Mutations in a minibinder against the toxin RelE

The surface covered by this binder lay across the strands of addiction module toxin RelE from Microbacteriaceae, taking in the neighbouring loops, the C-terminal tail and the edge of a helix. The binder was a helical miniprotein of 89 residues.

Target sequence: MRVEFSEEADDKLDFYEQTDRQLYDAFFDVIDLIANDSSEVFLRRHYLRPPGAYAVEVVVRARSTNDVYYLFWEEEPGGVAFIKAVATTHTRLS

Starting binder sequence: MSELERRIVSALEAAVPFLHAMGVPFYEEIPEEMARNRSRIVRLVLEGREDEATELILSALSSAGVELTEDLRELVEDFVEMMQDVRDR

A model of the two together, with the target as the first chain:
């Protein structure tokens, strides 16, 4: 599928590219799967109906499994995968 | 905080940026009101009291100034269901 980004997702990914490269890479690993193999169950199993988005857990290798991140995307007409948002909050709980 | 509780908190915190991306007006009070209610929301999810968790999240959003619509209620119900799935894994 062709991937497009909301302004918010684009801004957040640019921020992570500069401040947290491992997280940036993990988001793009998922985005690449959406582009190349979007039928994977884990990409589509949590659908948030209004206004519509798949919620995908993103795991950063070499980090605690307690730090879970999310990517939100929707399939649009014309073979487009629209990345609506990426979760921006890293929990600082010690 | 247990590993399960932290994962549920992470899912709950993802709702804030998602709501903003979906066109809900950003009010600075949203993170504050969600944080104020975080422990109760997580407890209700852990106890399987999903309707009460839904109403508490909606109450927190209303306190932050968000208009409660049927679409927002359905979205919050879906987030609570996602948090329940995190609990069950």
């Amino acid at each position: 599928m062709r991937v497009e980004f909301s302004e918010e997702a684009d801004d957040k990914l640019d921020f992570y590219e500069q401040t947290d490269r491992q997280l940036y890479d993990a988001f793009f690993d998922v985005i690449d799967l959406i582009a190349n193999d979007s039928s994977e169950v884990f990409l589509r199993r949590h659908y948030l109906r209004p206004p519509g988005a798949y919620a995908v857990e993103v795991v950063v290798r070499a980090r605690s499994t307690n730090d879970v991140y999310y990517l939100f995307w929707e399939e649009e007409p014309g073979g487009v995968a629209f990345i609506k948002a990426v979760a921006t909050t890293h929990t600082r709980l010690s | 905080m247990s590993e399960l509780e932290r994962r549920i908190v992470s899912a709950l915190e993802a709702a804030v940026p998602f709501l903003h991306a979906m066109g809900v007006p950003f009010y600075e009070e949203i993170p504050e009101e969600m944080a104020r209610n975080r422990s109760r929301i997580v407890r209700l999810v852990l106890e399987g009291r999903e309707d009460e968790a839904t109403e508490l999240i909606l109450s927190a959003l209303s306190s932050a100034g968000v208009e409660l619509t049927e679409d927002l209620r359905e979205l919050v119900e879906d987030f609570v269901e996602m948090m329940q799935d995190v609990r069950d894994r």

All structures and effects on binding were computed, and none was measured. Each variant was made from the best design up to that point, called the current lead, and compared with it.

The first variant carried A14E, in binder helix 1. The starting design had no reliable placement on RelE, so the partners of Ala14 were unknown. When A14E was introduced, predicted binding declined. The variant could not be placed reliably either, leaving no contacts to explain the result, and it was dropped.

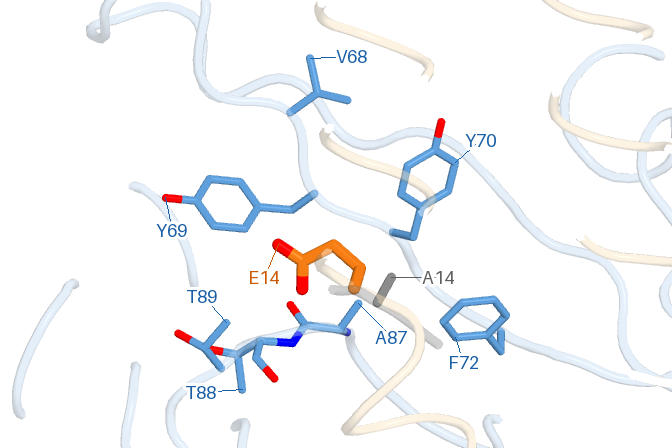
A14E near target Val68, Tyr70 and Phe72, with the old side chain in gray, the new one in orange and target residues in blue. Here and below, any dashes link polar atoms that lie close in one sampled model; the text goes by what most predictions agree on, which may be fewer bonds.

A21L enlarged another helix 1 alanine whose partners were unknown. With A21L, the binder was predicted to grip the target about as well as before. Leu21 rested against target Ala85, but that contact brought no evident benefit, and the starting design remained the current lead.

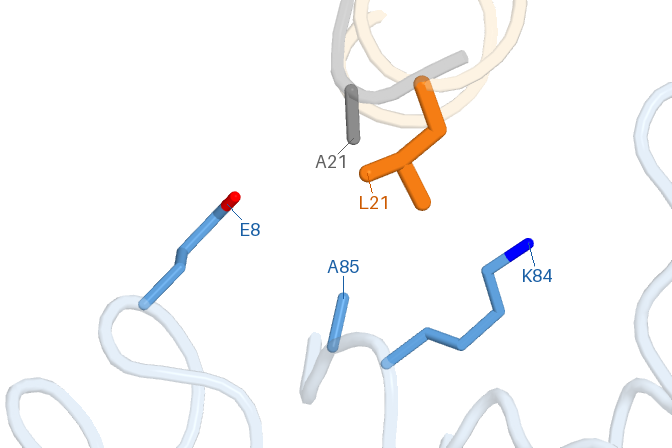
A21L near target Glu8, Lys84 and Ala85, with the old binder laid onto the new pose.

D78Y+R89M replaced binder Asp78 in helix 4 and the terminal Arg89, neither of which had assignable contacts. The pair counted as a loss for predicted binding. The placement stayed uncertain, so no structural reason could be given, and neither mutation was kept.

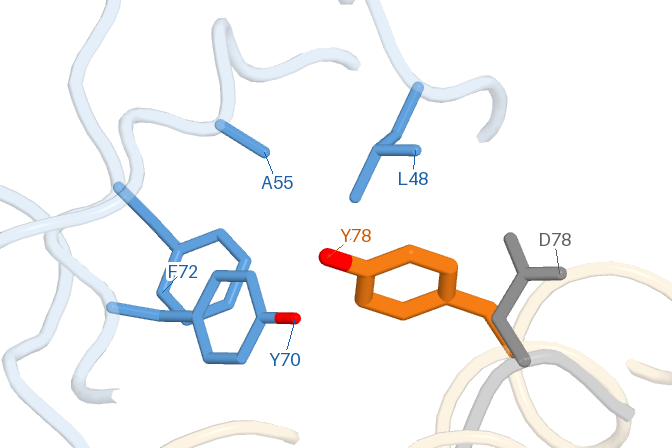
D78Y near target Leu48, Tyr70 and Phe72, with the old binder laid onto the new pose.

M82I changed binder Met82 in helix 4, likewise without known partners. The M82I variant gained a great deal of predicted affinity and became the current lead. The binder now had a defined position, with Ile82 against target His46 and Tyr70. A branched side chain, less flexible than methionine, may have fitted these rings more snugly.

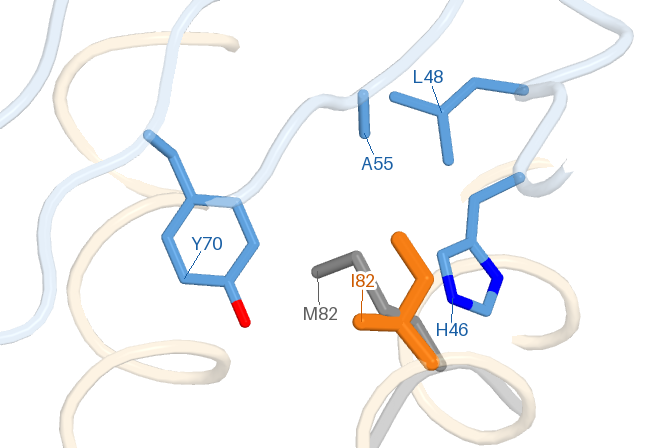
M82I beside target His46, Leu48, Ala55 and Tyr70.

F18Y added a hydroxyl to binder Phe18, a helix 1 residue lying against target Leu48, Pro51, Ala53 and Phe72. Computed affinity after F18Y stood above that of the current lead, and the mutation was carried forward. Tyr18 kept the same partners, while binder Ala14 lost touch with target Phe72. The contacts did not explain the gain, though the hydroxyl may have suited the rim of this hydrophobic patch.

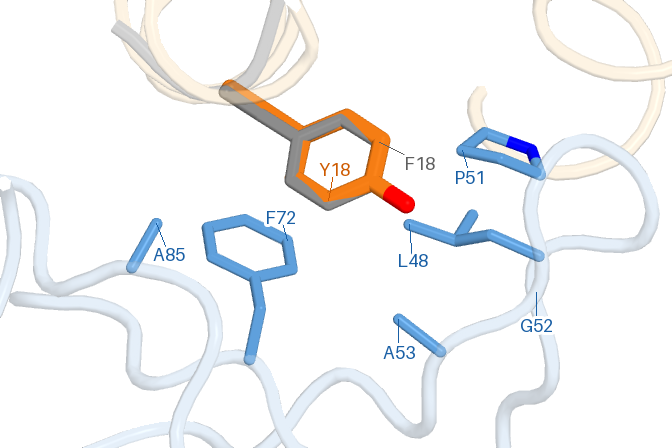
F18Y among target Leu48, Pro51, Ala53 and Phe72.

S10N altered binder Ser10, which touched target Val68 from helix 1. In the S10N variant, the modelled bond with the target was about as strong as in the current lead. Asn10 hydrogen-bonded to the backbone of target Asn66, and binder His20 met target Glu8. An exposed hydrogen bond competes with water, which may be why it added little. The lead was unchanged.

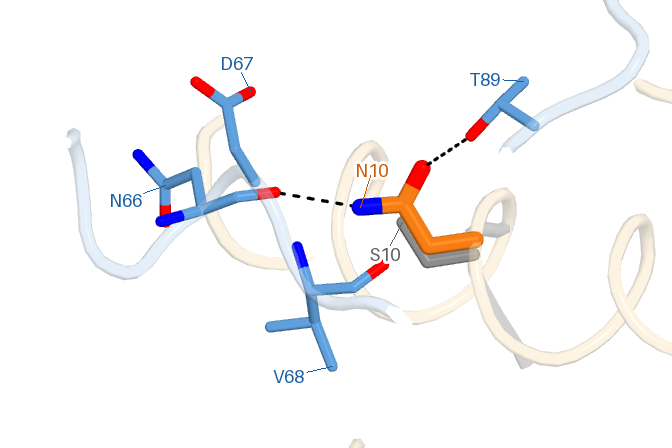
S10N beside target Asn66, Asp67 and Val68.

V16D put an acid in place of binder Val16, which leaned on Leu93 in the target's tail. When V16D was introduced into the current lead, predicted binding declined sharply. Asp16 only grazed that leucine. A hydrophobic contact had probably been traded for a charge that was costly to shield from water, and the mutation was discarded.

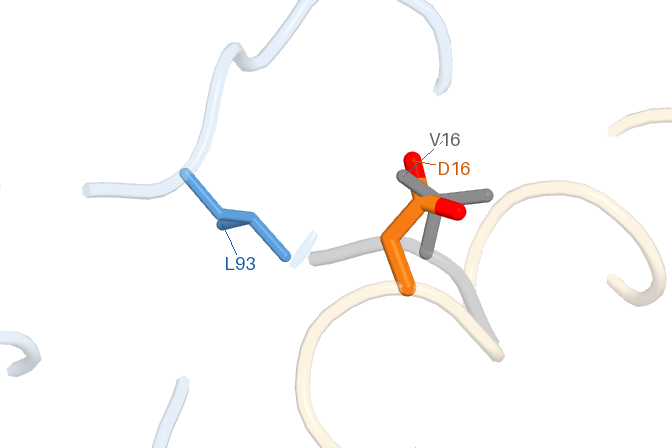
V16D next to target Leu93.

Y18L+M22R changed the far end of helix 1, where binder Tyr18 met target Leu48, Pro51, Ala53 and Phe72, and binder Met22 met target Pro51 and Lys84. With Y18L+M22R, the binder was predicted to grip far worse, and the pair was dropped. No dependable placement remained. Loss of the ring, a positive charge near target Lys84, or both could have been responsible.

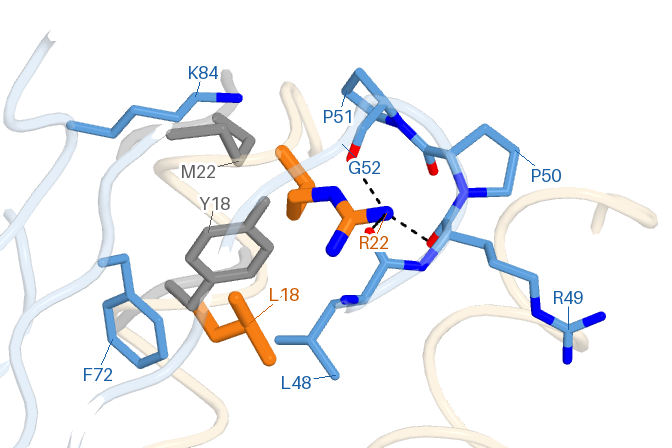
Y18L+M22R near target Leu48, Pro51, Phe72 and Lys84.

F79A removed the ring of binder Phe79, which reached from helix 4 to target Leu48 and Phe72. It rated as a heavy loss for predicted binding and was not kept. Ala79 scarcely reached target Leu48, and nearby contacts shifted, with binder Leu75 moving from target Leu48 to Pro50. The small side chain probably left a gap in the hydrophobic centre of the interface.

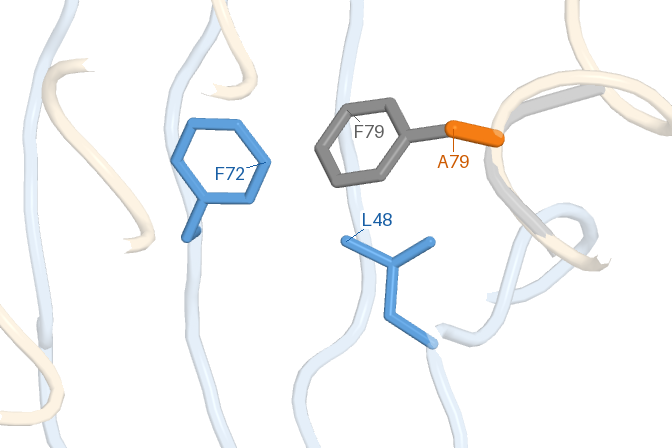
F79A facing target Leu48 and Phe72.

E77R reversed the charge of binder Glu77, a helix 4 residue salt-bridged to target Arg49. The E77R variant lost predicted affinity and was set aside. Arg77 found no lasting partner, and binder Glu74 and Asp78 also gave up contacts with target Arg49. This suggested that the target's arginine preferred acidic neighbours.

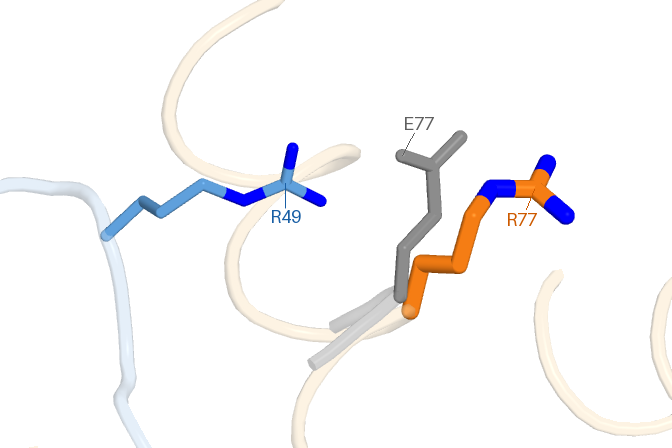
E77R beside target Arg49.

P17E replaced binder Pro17, which sat within helix 1 and touched target Ala87. Predicted affinity after P17E stood above that of the current lead, and this variant took its place. Glu17 still touched target Ala87, formed a salt bridge with target Lys12, and hydrogen-bonded to target Thr91 and the backbone of Thr88 and Thr91. Binder Leu12 and Glu13 also gained contacts with the tail, although binder His20 lost a hydrogen bond to target Glu8. The new polar network probably helped, and removing a proline may also have steadied the helix.

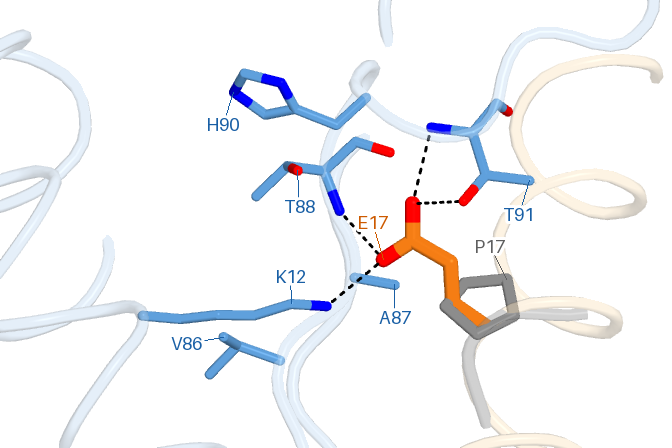
P17E among target Lys12, Ala87, Thr88 and Thr91.

H20E+M22E placed acids at binder His20, which only brushed target Glu8, and binder Met22, which lay against target Pro51 and Lys84. In this variant, the computed bond with the target was weaker than in the current lead. Glu20 and Glu22 formed salt bridges with target Arg92 and Lys84, respectively, but binder Glu13 lost contacts along target Thr91, Arg92 and Leu93. The new bridges may not have repaid that disturbance of the tail. Neither mutation was retained.

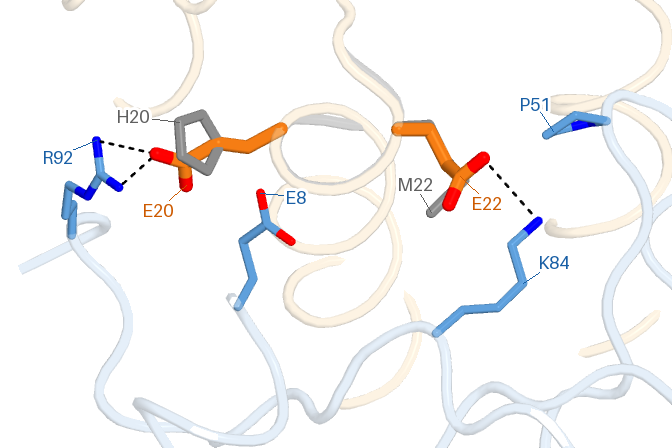
H20E+M22E near target Glu8, Pro51, Lys84 and Arg92.

R6Y+A14T also lay in helix 1. Binder Arg6 touched target Asn66 and paired with target Asp67, though close to the like charge of target Arg92, while binder Ala14 touched target Tyr70. When the pair was introduced, predicted binding fell steeply, and the current lead stayed. Tyr6 had no salt bridge and hardly reached target Asn66. Thr14 touched target Tyr70 and Phe72, but binder Ala11 and Tyr18 parted from target Tyr70 and Ala53, respectively. Either the lost charge pair or crowding at position 14 could have contributed.

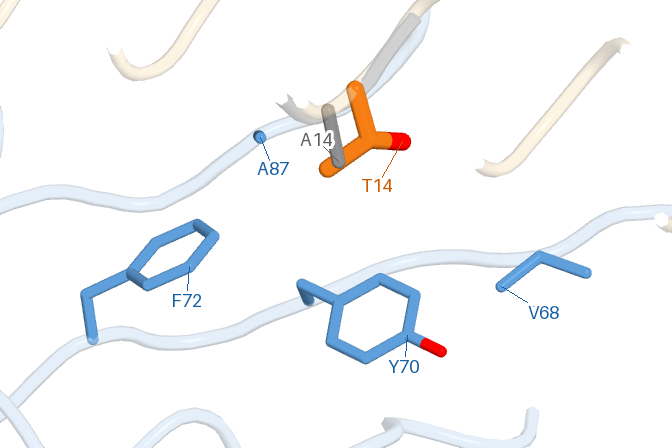
A14T near target Val68, Tyr70, Phe72 and Ala87.

E74D shortened binder Glu74 in helix 4, which touched target Arg49 and Pro50 and made a backbone hydrogen bond to that arginine. With E74D, the binder's expected grip was about the same. Asp74 kept the hydrogen bond and added a salt bridge to target Arg49 but no longer touched target Pro50, changes that may have cancelled. The lead kept Glu74.

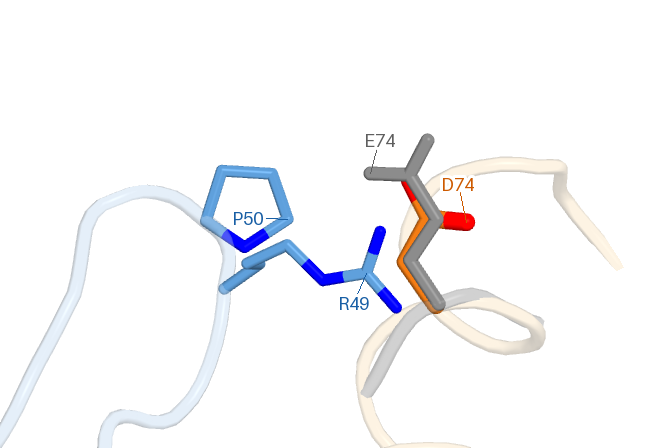
E74D beside target Arg49 and Pro50.

R6Y+Y18S replaced binder Arg6, the partner of target Asn66 and Asp67, along with binder Tyr18, which lay on target Leu48, Ala53 and Phe72. The combination amounted to a large loss for predicted binding and was dropped. Tyr6 touched only target Asn66, and Ser18 only target Phe72, while binder Arg7, Ala11 and Leu12 also lost contacts. The missing salt bridge and the missing ring at position 18 were both plausible causes, and their effects could not be separated.

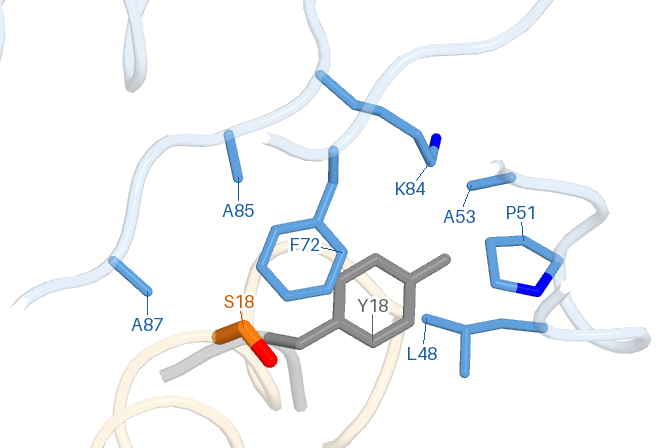
Y18S near target Leu48, Pro51, Ala53 and Phe72.

A14F put a ring at binder Ala14, whose methyl group touched target Tyr70. The A14F variant lost much of its predicted affinity and was discarded. Phe14 reached widely, to target Val68, Tyr69, Tyr70, Ala87, Thr88 and Thr89. However, binder Ala11 left target Tyr70, and binder Glu17 lost its salt bridge to target Lys12 and its contact with target Ala87. The ring probably wedged the surfaces apart, a reading consistent with the declines in variants carrying glutamate or threonine here.

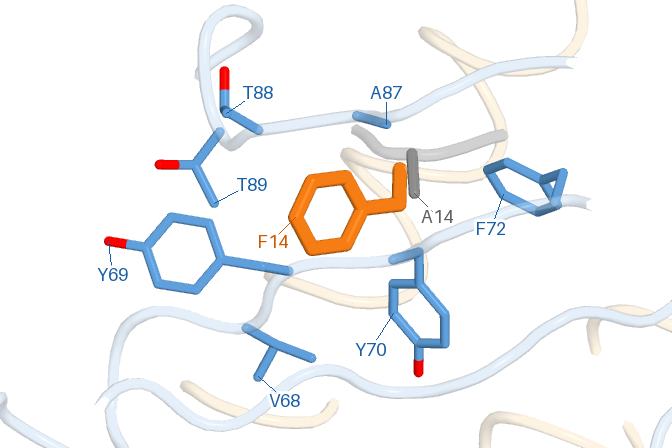
A14F among target Val68, Tyr69, Tyr70, Ala87, Thr88 and Thr89.

E3Q+S10N changed the start of helix 1, where binder Glu3 touched target Asn66 and binder Ser10 touched target Val68. Modelled affinity after E3Q+S10N stood above that of the current lead, and both mutations were kept. Gln3 stayed against target Asn66, while Asn10 hydrogen-bonded to target Asp67 and the backbone of target Val68. S10N alone had been neutral in an earlier lead, with a different partner. The gain could therefore have come from removing a negative charge near target Asp67, from the new arrangement of Asn10, or from both.

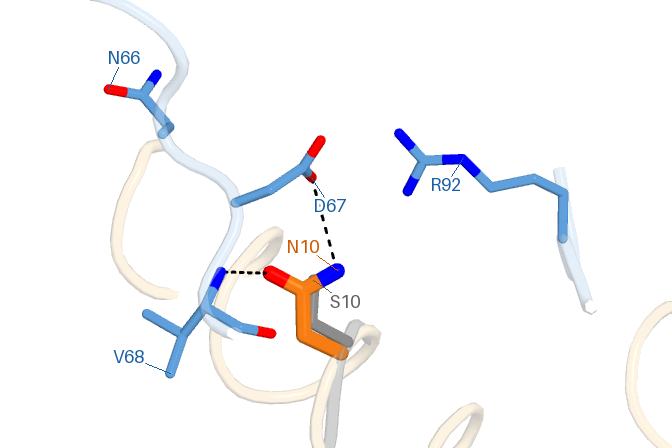
S10N beside target Asn66, Asp67, Val68 and Arg92.

That variant was the best design overall, carrying E3Q+S10N+P17E+F18Y+M82I. Its predicted binding was far better than that of the starting design, and its interface was modelled with confidence.

Final binder sequence: MSQLERRIVNALEAAVEYLHAMGVPFYEEIPEEMARNRSRIVRLVLEGREDEATELILSALSSAGVELTEDLRELVEDFVEIMQDVRDR

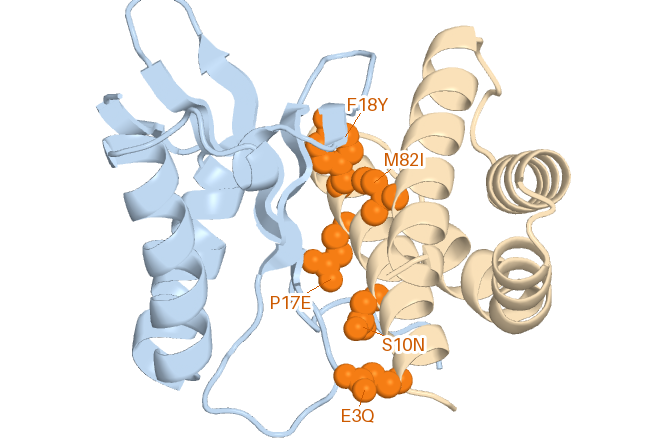
The whole final complex, with the target in pale blue, the binder in pale orange and the side chains that differ from the start as orange spheres.

Taken together, the predictions favored a binder that laid helices 1 and 4 over the hydrophobic strands of RelE. Aromatic rings at binder positions 18 and 79 covered target Leu48 and Phe72, with tyrosine preferred to phenylalanine at 18. Isoleucine at binder position 82 suited target His46 and Tyr70, while position 14 did best as a small alanine and position 16 as a nonpolar valine beside the target's tail.

Around that centre, the predictions favored matched polar groups: binder Glu17 for target Lys12 and the tail backbone, and an acid at binder position 77 for target Arg49. Binder Gln3 and Asn10 were favored as a pair, and Arg6 opposite target Asp67 appeared worth keeping, although it was never changed alone. The changes to avoid were bulk at binder position 14, an acid at 16, a positive charge at 77, loss of the ring at 79 and probably at 18, and acids together at 20 and 22. Added contacts and salt bridges did not improve predicted binding in variants where they displaced those of binder Glu13 or Glu17.